Q: Which surface does this 88-residue minibinder cover on CA_C3711, an uncharacterized protein from Clostridium acetobutylicum?

Target: MSERIDISIELNGQQLDFCIPTEITMGRFTELMHQVLKGGVMPQNWTLKLKDKNIKVDDTDLIKELPIGSGDVFCILPTQERQENLNENI

Starting binder: NRRNRRQRRRRFVLTHGGLLVELEVIEDLDDPNEVEVKLHVITKDGVSFDIRYEGSLAGLSSIMPFDFLKYFSPPLEPKLEKYRKAKQ

Predicted complex (target, then binder):
Amino acid sequence: MSERIDISIELNGQQLDFCIPTEITMGRFTELMHQVLKGGVMPQNWTLKLKDKNIKVDDTDLIKELPIGSGDVFCILPTQERQENLNENI
Amino acid sequence: NRRNRRQRRRRFVLTHGGLLVELEVIEDLDDPNEVEVKLHVITKDGVSFDIRYEGSLAGLSSIMPFDFLKYFSPPLEPKLEKYRKAKQ
Repeated sequence: MSERIDISIELNGQQLDFCIPTEITMGRFTELMHQVLKGGVMPQNWTLKLKDKNIKVDDTDLIKELPIGSGDVFCILPTQERQENLNENI
Repeated sequence: NRRNRRQRRRRFVLTHGGLLVELEVIEDLDDPNEVEVKLHVITKDGVSFDIRYEGSLAGLSSIMPFDFLKYFSPPLEPKLEKYRKAKQ
């Protein structure tokens, strides 16, 4: 069984393709991306977000335990704007 | 089916922030606006992952922190080290 997935990161109108292991945490994955990407507006304070999936992700979650697989796309978001409300519709 | 497409493939090894990076640069000599890079990144802890980009050199330079121009410039030929032997 392969323990790797093929995902993409969208940044500055460009797309990078990655083949990554799934036995790392989301926090570790984000940390590695901070080392190899320039980042968007705030290189110190950004995070990854799945583009078309609405899932909750903690830094301590292992990627293999999340509903994330090959073909998924992440985008870069500034961390300071991540205080979104979790209000459902009324 | 035209003439043969001319490509130049070059490989480099570099370090960046404690990461070991094996870089392959693929240039289309008939279309210098099209570049492809492949990176194999290895951490000191043994985690490895691959990165692939296909597009423009300007686009690549906008998203990664490496100075890719160094790797796409023509290499200097082994040439005379000086045009002047004496500075005087």

A: It covers a strand edge and the neighbouring helix. The binder's fourth strand pairs with target Asp17 and Cys19, while its Phe49 and Ile51 meet target Phe18 and Val36. All structures and binding outcomes here are computed predictions, not measurements. The reference is the best design so far, initially this one.

Q: A colleague expects weaker binding from swapping binder threonine 43 to glutamate, serine 48 to lysine and glycine 59 to tyrosine. Do you agree?

A: Yes, predicted binding is weaker. Glu43 gains a salt bridge to target Arg28, but Lys48 loses a hydrogen bond to target Arg4. Tyr59 settles against target Gln14, perhaps displacing binder Tyr53, which loses its contacts.

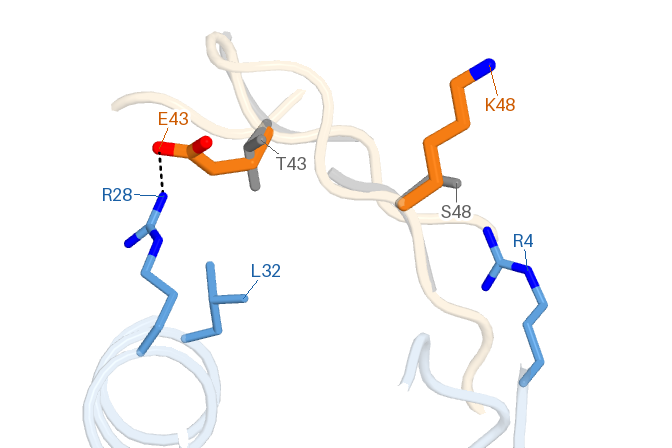
Serine 48 to lysine and threonine 43 to glutamate (old side chains gray, new orange), with target Arg4, Arg28 and Leu32 (blue). Throughout, dashed lines are the polar contacts of just the one model drawn; the text follows the consensus of the predictions, so the two can differ.

Q: Is binding more or less avid with glycine 17 to histidine, isoleucine 51 to lysine, arginine 52 to lysine and proline 65 to leucine?

A: Far less avid, by prediction, and no reliable pose emerges. Placing a charge where Ile51 meets the target's nonpolar Phe18 and Val36 is one plausible cause.

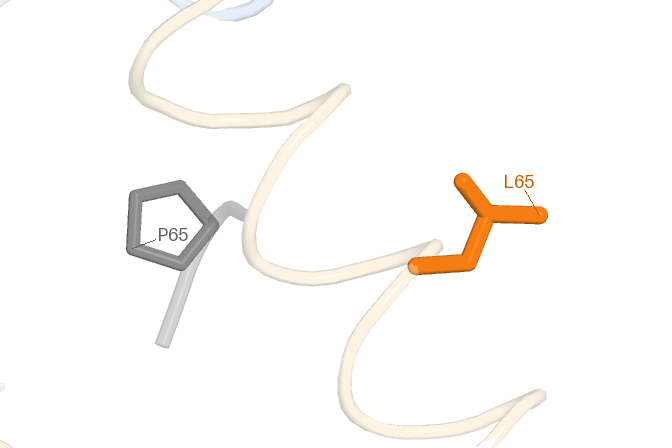
Proline 65 to leucine, with the old binder overlaid on the new pose and no target residue close enough to draw.

Q: Would threonine 43 to glutamine, aspartate 50 to serine and isoleucine 51 to asparagine outcompete the reference?

A: No, this design is predicted to lose heavily. Its placement is uncertain, but polar asparagine probably suits the patch around target Phe18 poorly, even without a charge.

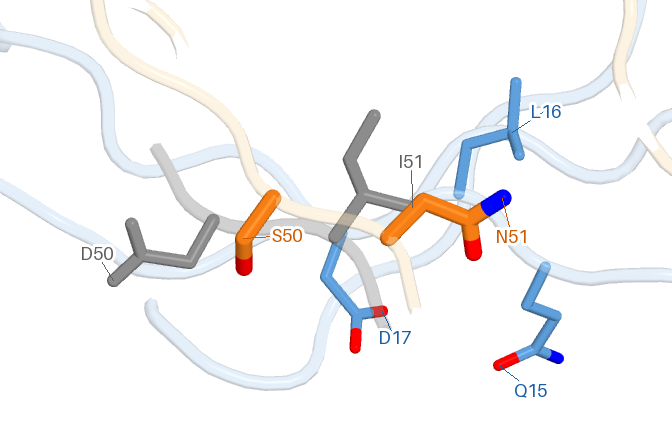
Isoleucine 51 to asparagine and aspartate 50 to serine, with the old binder overlaid on the new pose, beside target Gln15, Leu16 and Asp17.

Q: What do you expect from threonine 43 to alanine, arginine 52 to serine and lysine 87 to leucine?

A: Binding is expected to match the reference. Position 52 holds target Asp17 through its backbone, which serine also supplies, and the other two positions make little contact.

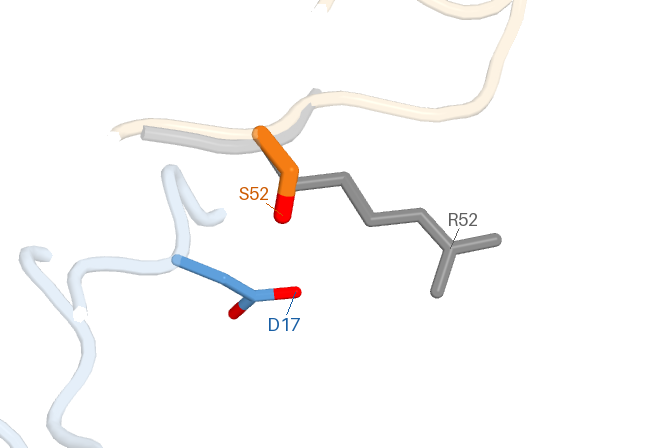
Arginine 52 to serine, beside target Asp17.

Q: Consider glycine 17 to asparagine, serine 48 to threonine, serine 62 to lysine and isoleucine 63 to valine. Do they raise, lower or preserve binding?

A: They raise predicted binding, and this becomes the reference. In a binder loop, Asn17 adds hydrogen bonds to target Gln35 and rests against target Lys38. The other three keep their contacts, though no swap can be credited alone. Binder Phe66 also gains a backbone bond to target Gly39.

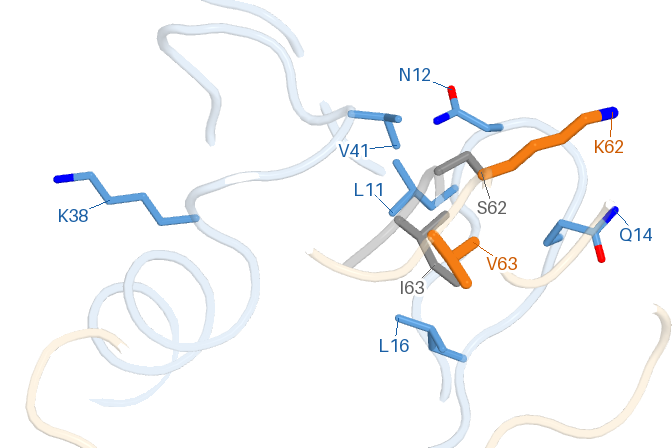
Isoleucine 63 to valine and serine 62 to lysine, near target Leu11, Asn12, Gln14 and Leu16.

Q: Is binding better with histidine 16 to phenylalanine, asparagine 17 to glycine, lysine 62 to arginine and phenylalanine 66 to tyrosine?

A: No, it is modelled as about the same. Positions 16 and 17 give up their hydrogen bonds around target Gln35, while Arg62 engages target Asn12 more fully, possibly compensating.

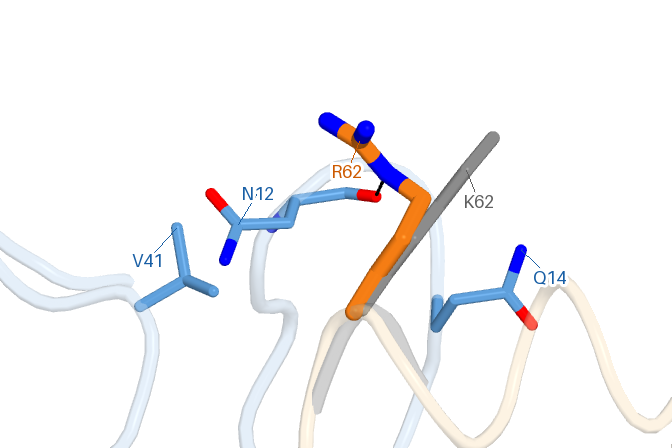
Lysine 62 to arginine, near target Asn12, Gln14 and Val41.

Q: Take histidine 16 to tyrosine, valine 47 to isoleucine, threonine 48 to serine and phenylalanine 66 to tyrosine. Is binding poorer, as my colleague suspects?

A: No, predicted binding is comparable. Tyr16 keeps only the bond to target Lys38, Ile47 reaches target Arg28, and Ser48 and Tyr66 retain the existing hydrogen bonds.

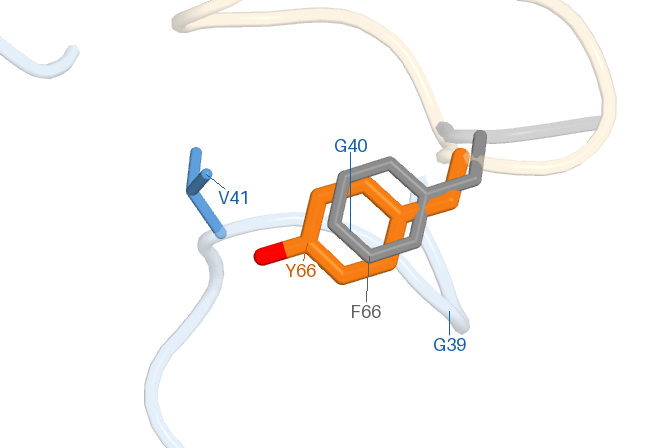
Phenylalanine 66 to tyrosine, beside target Gly39, Gly40 and Val41.

Q: Do aspartate 45 to tryptophan, isoleucine 51 to histidine and arginine 52 to lysine make binding more or less avid?

A: Far less avid in the prediction, with no dependable pose. Tryptophan cannot replace Asp45's salt bridge to target Arg28, and position 51 again turns polar. Either could be responsible.

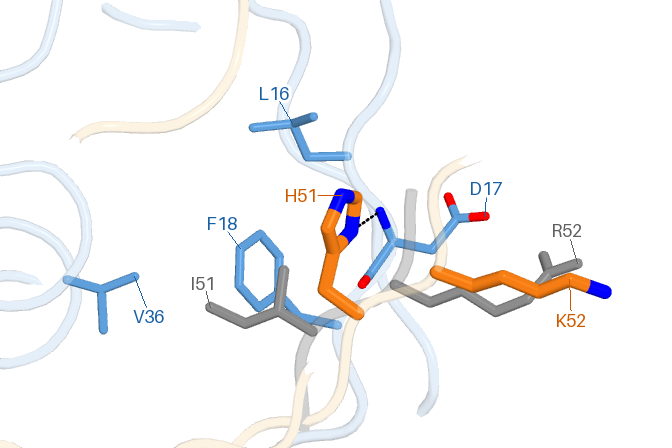
Isoleucine 51 to histidine and arginine 52 to lysine, near target Leu16, Asp17, Phe18 and Val36.

Q: Would asparagine 17 to threonine, valine 47 to leucine, valine 63 to phenylalanine and phenylalanine 68 to methionine beat the reference?

A: No, they are expected to lose. On the binder's first helix, Phe63 misses valine's contact with target Leu11, suggesting that the ring fits poorly. Binder Phe49 also parts from target Val36.

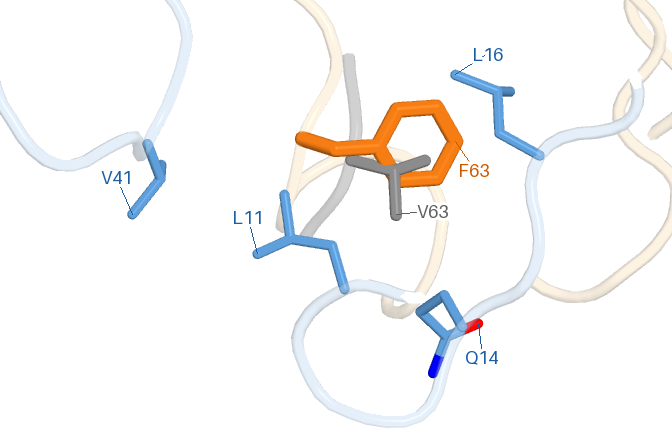
Valine 63 to phenylalanine, near target Leu11, Gln14 and Leu16.

Q: Give the expected outcome of aspartate 50 to isoleucine, glycine 59 to leucine and proline 65 to phenylalanine.

A: Predicted binding is impaired. Phe65 finds new contacts, but binder Ile51, Val63 and Phe66 each lose one. Replacing rigid proline may reshape the loop at the expense of the wider fit.

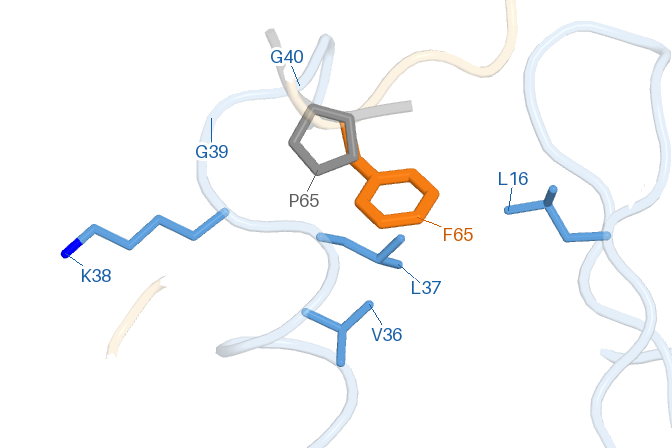
Proline 65 to phenylalanine, near target Leu16, Val36, Leu37 and Gly40.

Q: Consider asparagine 17 to leucine, lysine 62 to serine and valine 63 to proline. Does binding rise, fall or hold?

A: Computed binding falls. Leu17 loses a hydrogen bond to the backbone of target Gln35. Pro63 leaves target Gln14 and Leu16, perhaps because proline distorts the binder's helix.

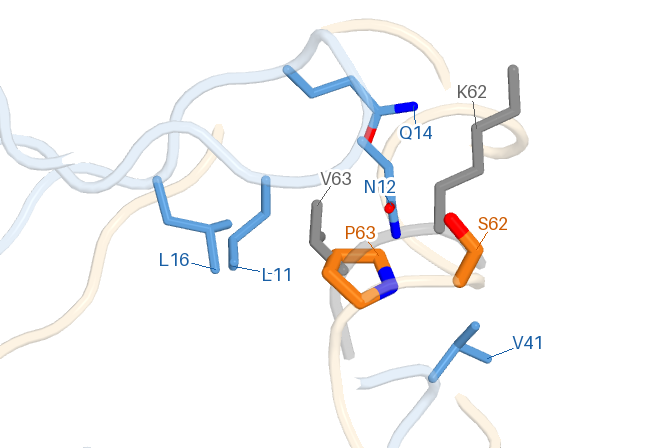
Valine 63 to proline and lysine 62 to serine, near target Leu11, Asn12, Gln14, Leu16 and Val41.

Q: Does binding improve with asparagine 17 to threonine, tyrosine 53 to tryptophan and proline 65 to arginine?

A: No, it is predicted to worsen. Thr17 keeps asparagine's hydrogen bonds, but Trp53 lacks tyrosine's bond to target Gln14, and Arg65 gives up proline's nonpolar contact with target Leu37.

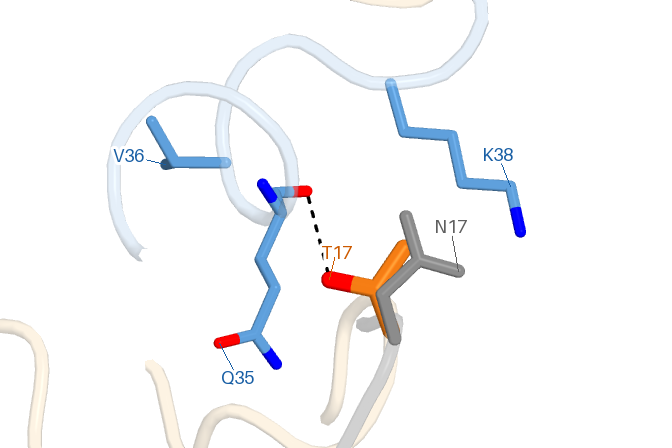
Asparagine 17 to threonine, beside target Gln35, Val36 and Lys38.

Q: My colleague thinks arginine 52 to serine, serine 61 to valine and proline 78 to alanine weaken binding. Is that so?

A: No, predicted binding is stronger, making this the reference. Ser52 keeps the backbone bond to target Asp17, Val61 only grazes target Val41, and Ala78 makes no lasting contact. The contacts do not explain the gain.

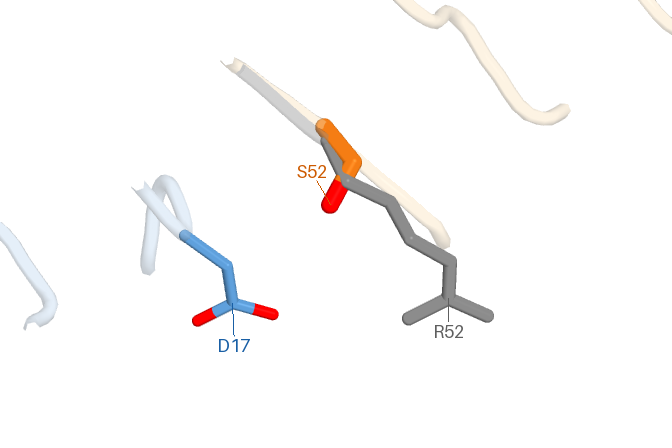
Arginine 52 to serine, opposite target Asp17.

Q: Is binding more or less avid with threonine 43 to alanine, valine 47 to isoleucine and phenylalanine 66 to tyrosine?

A: About equally avid, as modelled. The smaller Ala43 draws back from target Leu32, Ile47 adds contact with target Arg28, and Tyr66 preserves phenylalanine's interactions.

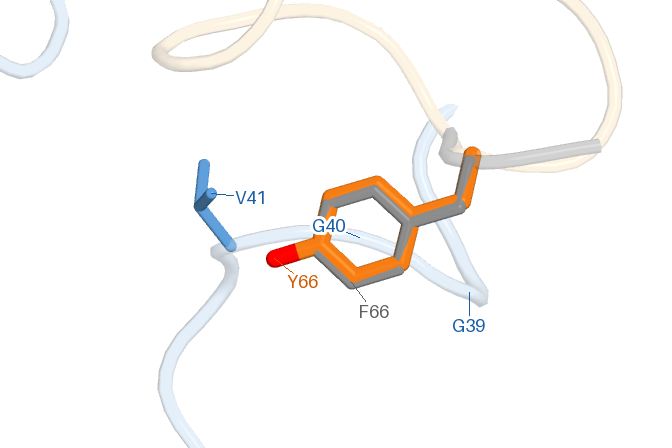
Phenylalanine 66 to tyrosine, against target Gly39, Gly40 and Val41.

Q: Would threonine 43 to glutamate, valine 63 to isoleucine, methionine 64 to leucine and phenylalanine 66 to serine outcompete the reference?

A: No, they are predicted to lose by a wide margin. Ser66 has no ring to lay over target Gly40 and Val41, and binder Phe49 loses target Met33 and Val36. These losses may outweigh Glu43's new salt bridge to target Arg28.

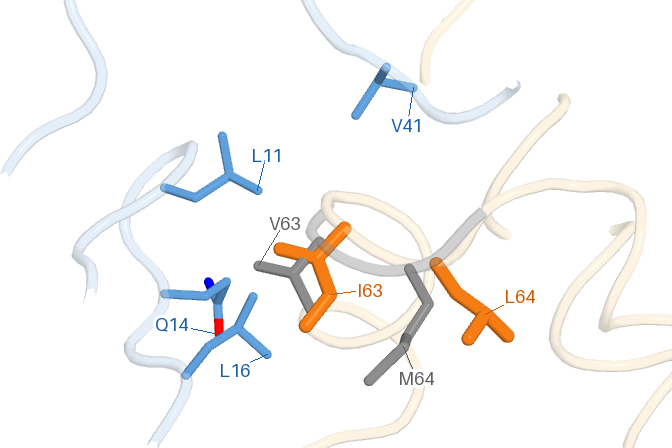
Valine 63 to isoleucine and methionine 64 to leucine, near target Leu11, Gln14 and Leu16.

Q: What is expected of asparagine 17 to aspartate, threonine 48 to serine and glycine 59 to serine?

A: Slightly impaired binding is predicted. Asp17 trades a hydrogen bond to target Gln35 for a salt bridge to target Lys38. Ser59 meets target Gln14, while binder Tyr53 loses its contacts.

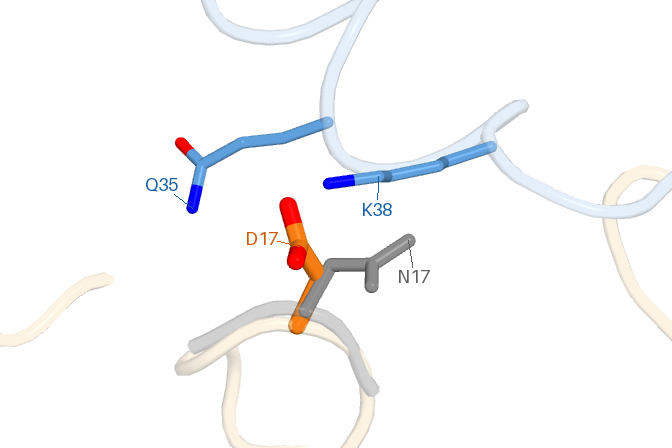
Asparagine 17 to aspartate, beside target Gln35 and Lys38.

Q: Consider isoleucine 51 to valine, phenylalanine 66 to tyrosine and lysine 87 to leucine. Is binding raised, lowered or preserved?

A: Slightly raised in the prediction, so this becomes the reference. Val51 stays against target Phe18 but loses target Val36, Tyr66 keeps the loop contacts, and Leu87 eases away from target Val41. The source of the small gain is unclear.

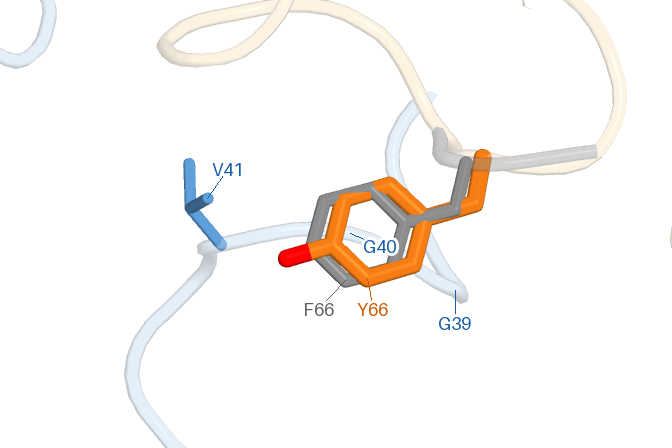
Phenylalanine 66 to tyrosine, alongside target Gly39, Gly40 and Val41.

Q: Is binding better with histidine 16 to aspartate, threonine 48 to glutamate, aspartate 50 to arginine and serine 52 to arginine?

A: No, computed binding is worse. Asp16 loses histidine's bonds at the end of the target helix, and Arg50 brings a like charge near target Arg4. Arg52's new salt bridge to target Asp17 apparently cannot compensate.

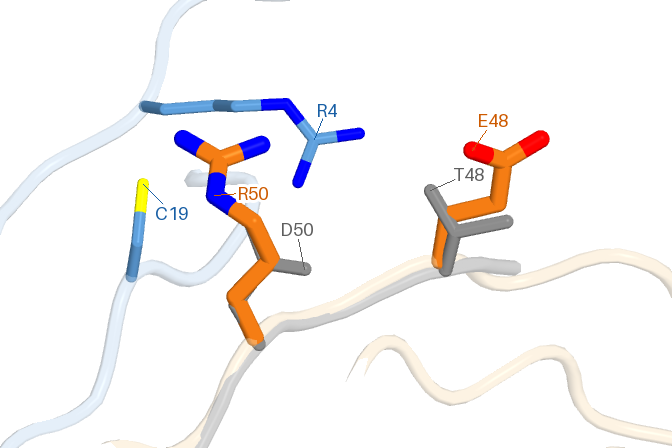
Aspartate 50 to arginine and threonine 48 to glutamate, beside target Arg4 and Cys19.

Q: Do threonine 48 to serine, serine 52 to histidine and tyrosine 53 to phenylalanine weaken binding, as my colleague believes?

A: No, predicted binding is comparable. Ser48 and His52 keep the existing bonds. Phe53 loses the hydrogen bond to target Gln14 but still covers target Leu16, suggesting that the hydroxyl is dispensable.

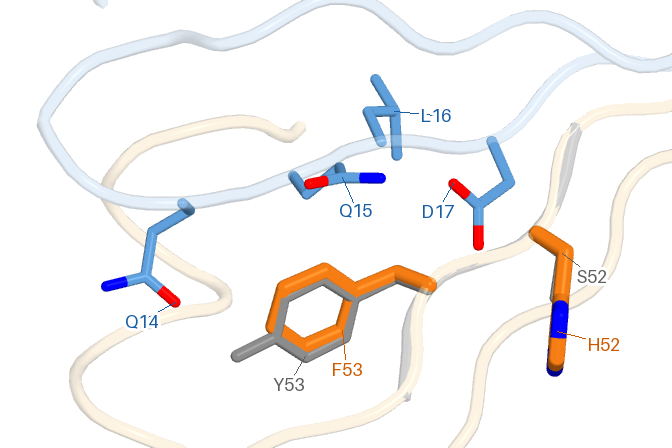
Tyrosine 53 to phenylalanine and serine 52 to histidine, along target Gln14, Gln15, Leu16 and Asp17.

Q: Which design ranks highest overall?

A: The one carrying Asn17, Thr48, Val51, Ser52, Val61, Lys62, Val63, Tyr66, Ala78 and Leu87, which is predicted to bind far better than the start: NRRNRRQRRRRFVLTHNGLLVELEVIEDLDDPNEVEVKLHVITKDGVTFDVSYEGSLAGLVKVMPYDFLKYFSPPLEAKLEKYRKALQ

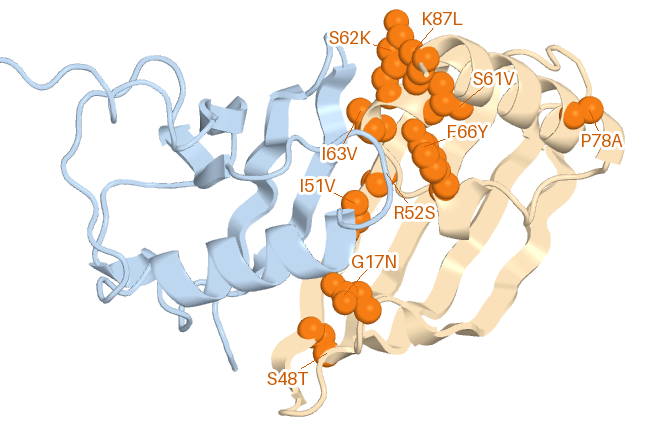
The final complex, with the target pale blue, the binder pale orange and side chains that differ from the start as orange spheres.

Q: What does this target want from a binder?

A: Because the swaps come in groups, individual preferences are inferences. The predictions favor a strand that pairs with target Asp17 and Cys19 and presents Phe49 and a branched nonpolar residue at 51 to the patch around target Phe18. On that binder strand, they favor serine or threonine at 48 for target Arg4, and tyrosine or phenylalanine at 53 for target Leu16.

Around this core, they favor binder Val63 against target Leu11, Pro65 against target Leu37, and an aromatic ring at 66 over target Gly40 and Val41. Binder Asp45 pairs with target Arg28, while binder His16 and Asn17 bond to the end of the target helix, though both tolerate some replacement.

Designs fare worst with a polar or charged residue at binder position 51 or serine at 66. Phenylalanine or proline at 63, replacements for Pro65, aspartate at 16 and arginine at 50 also accompany weaker predicted binding, and an added salt bridge is no assurance of a gain.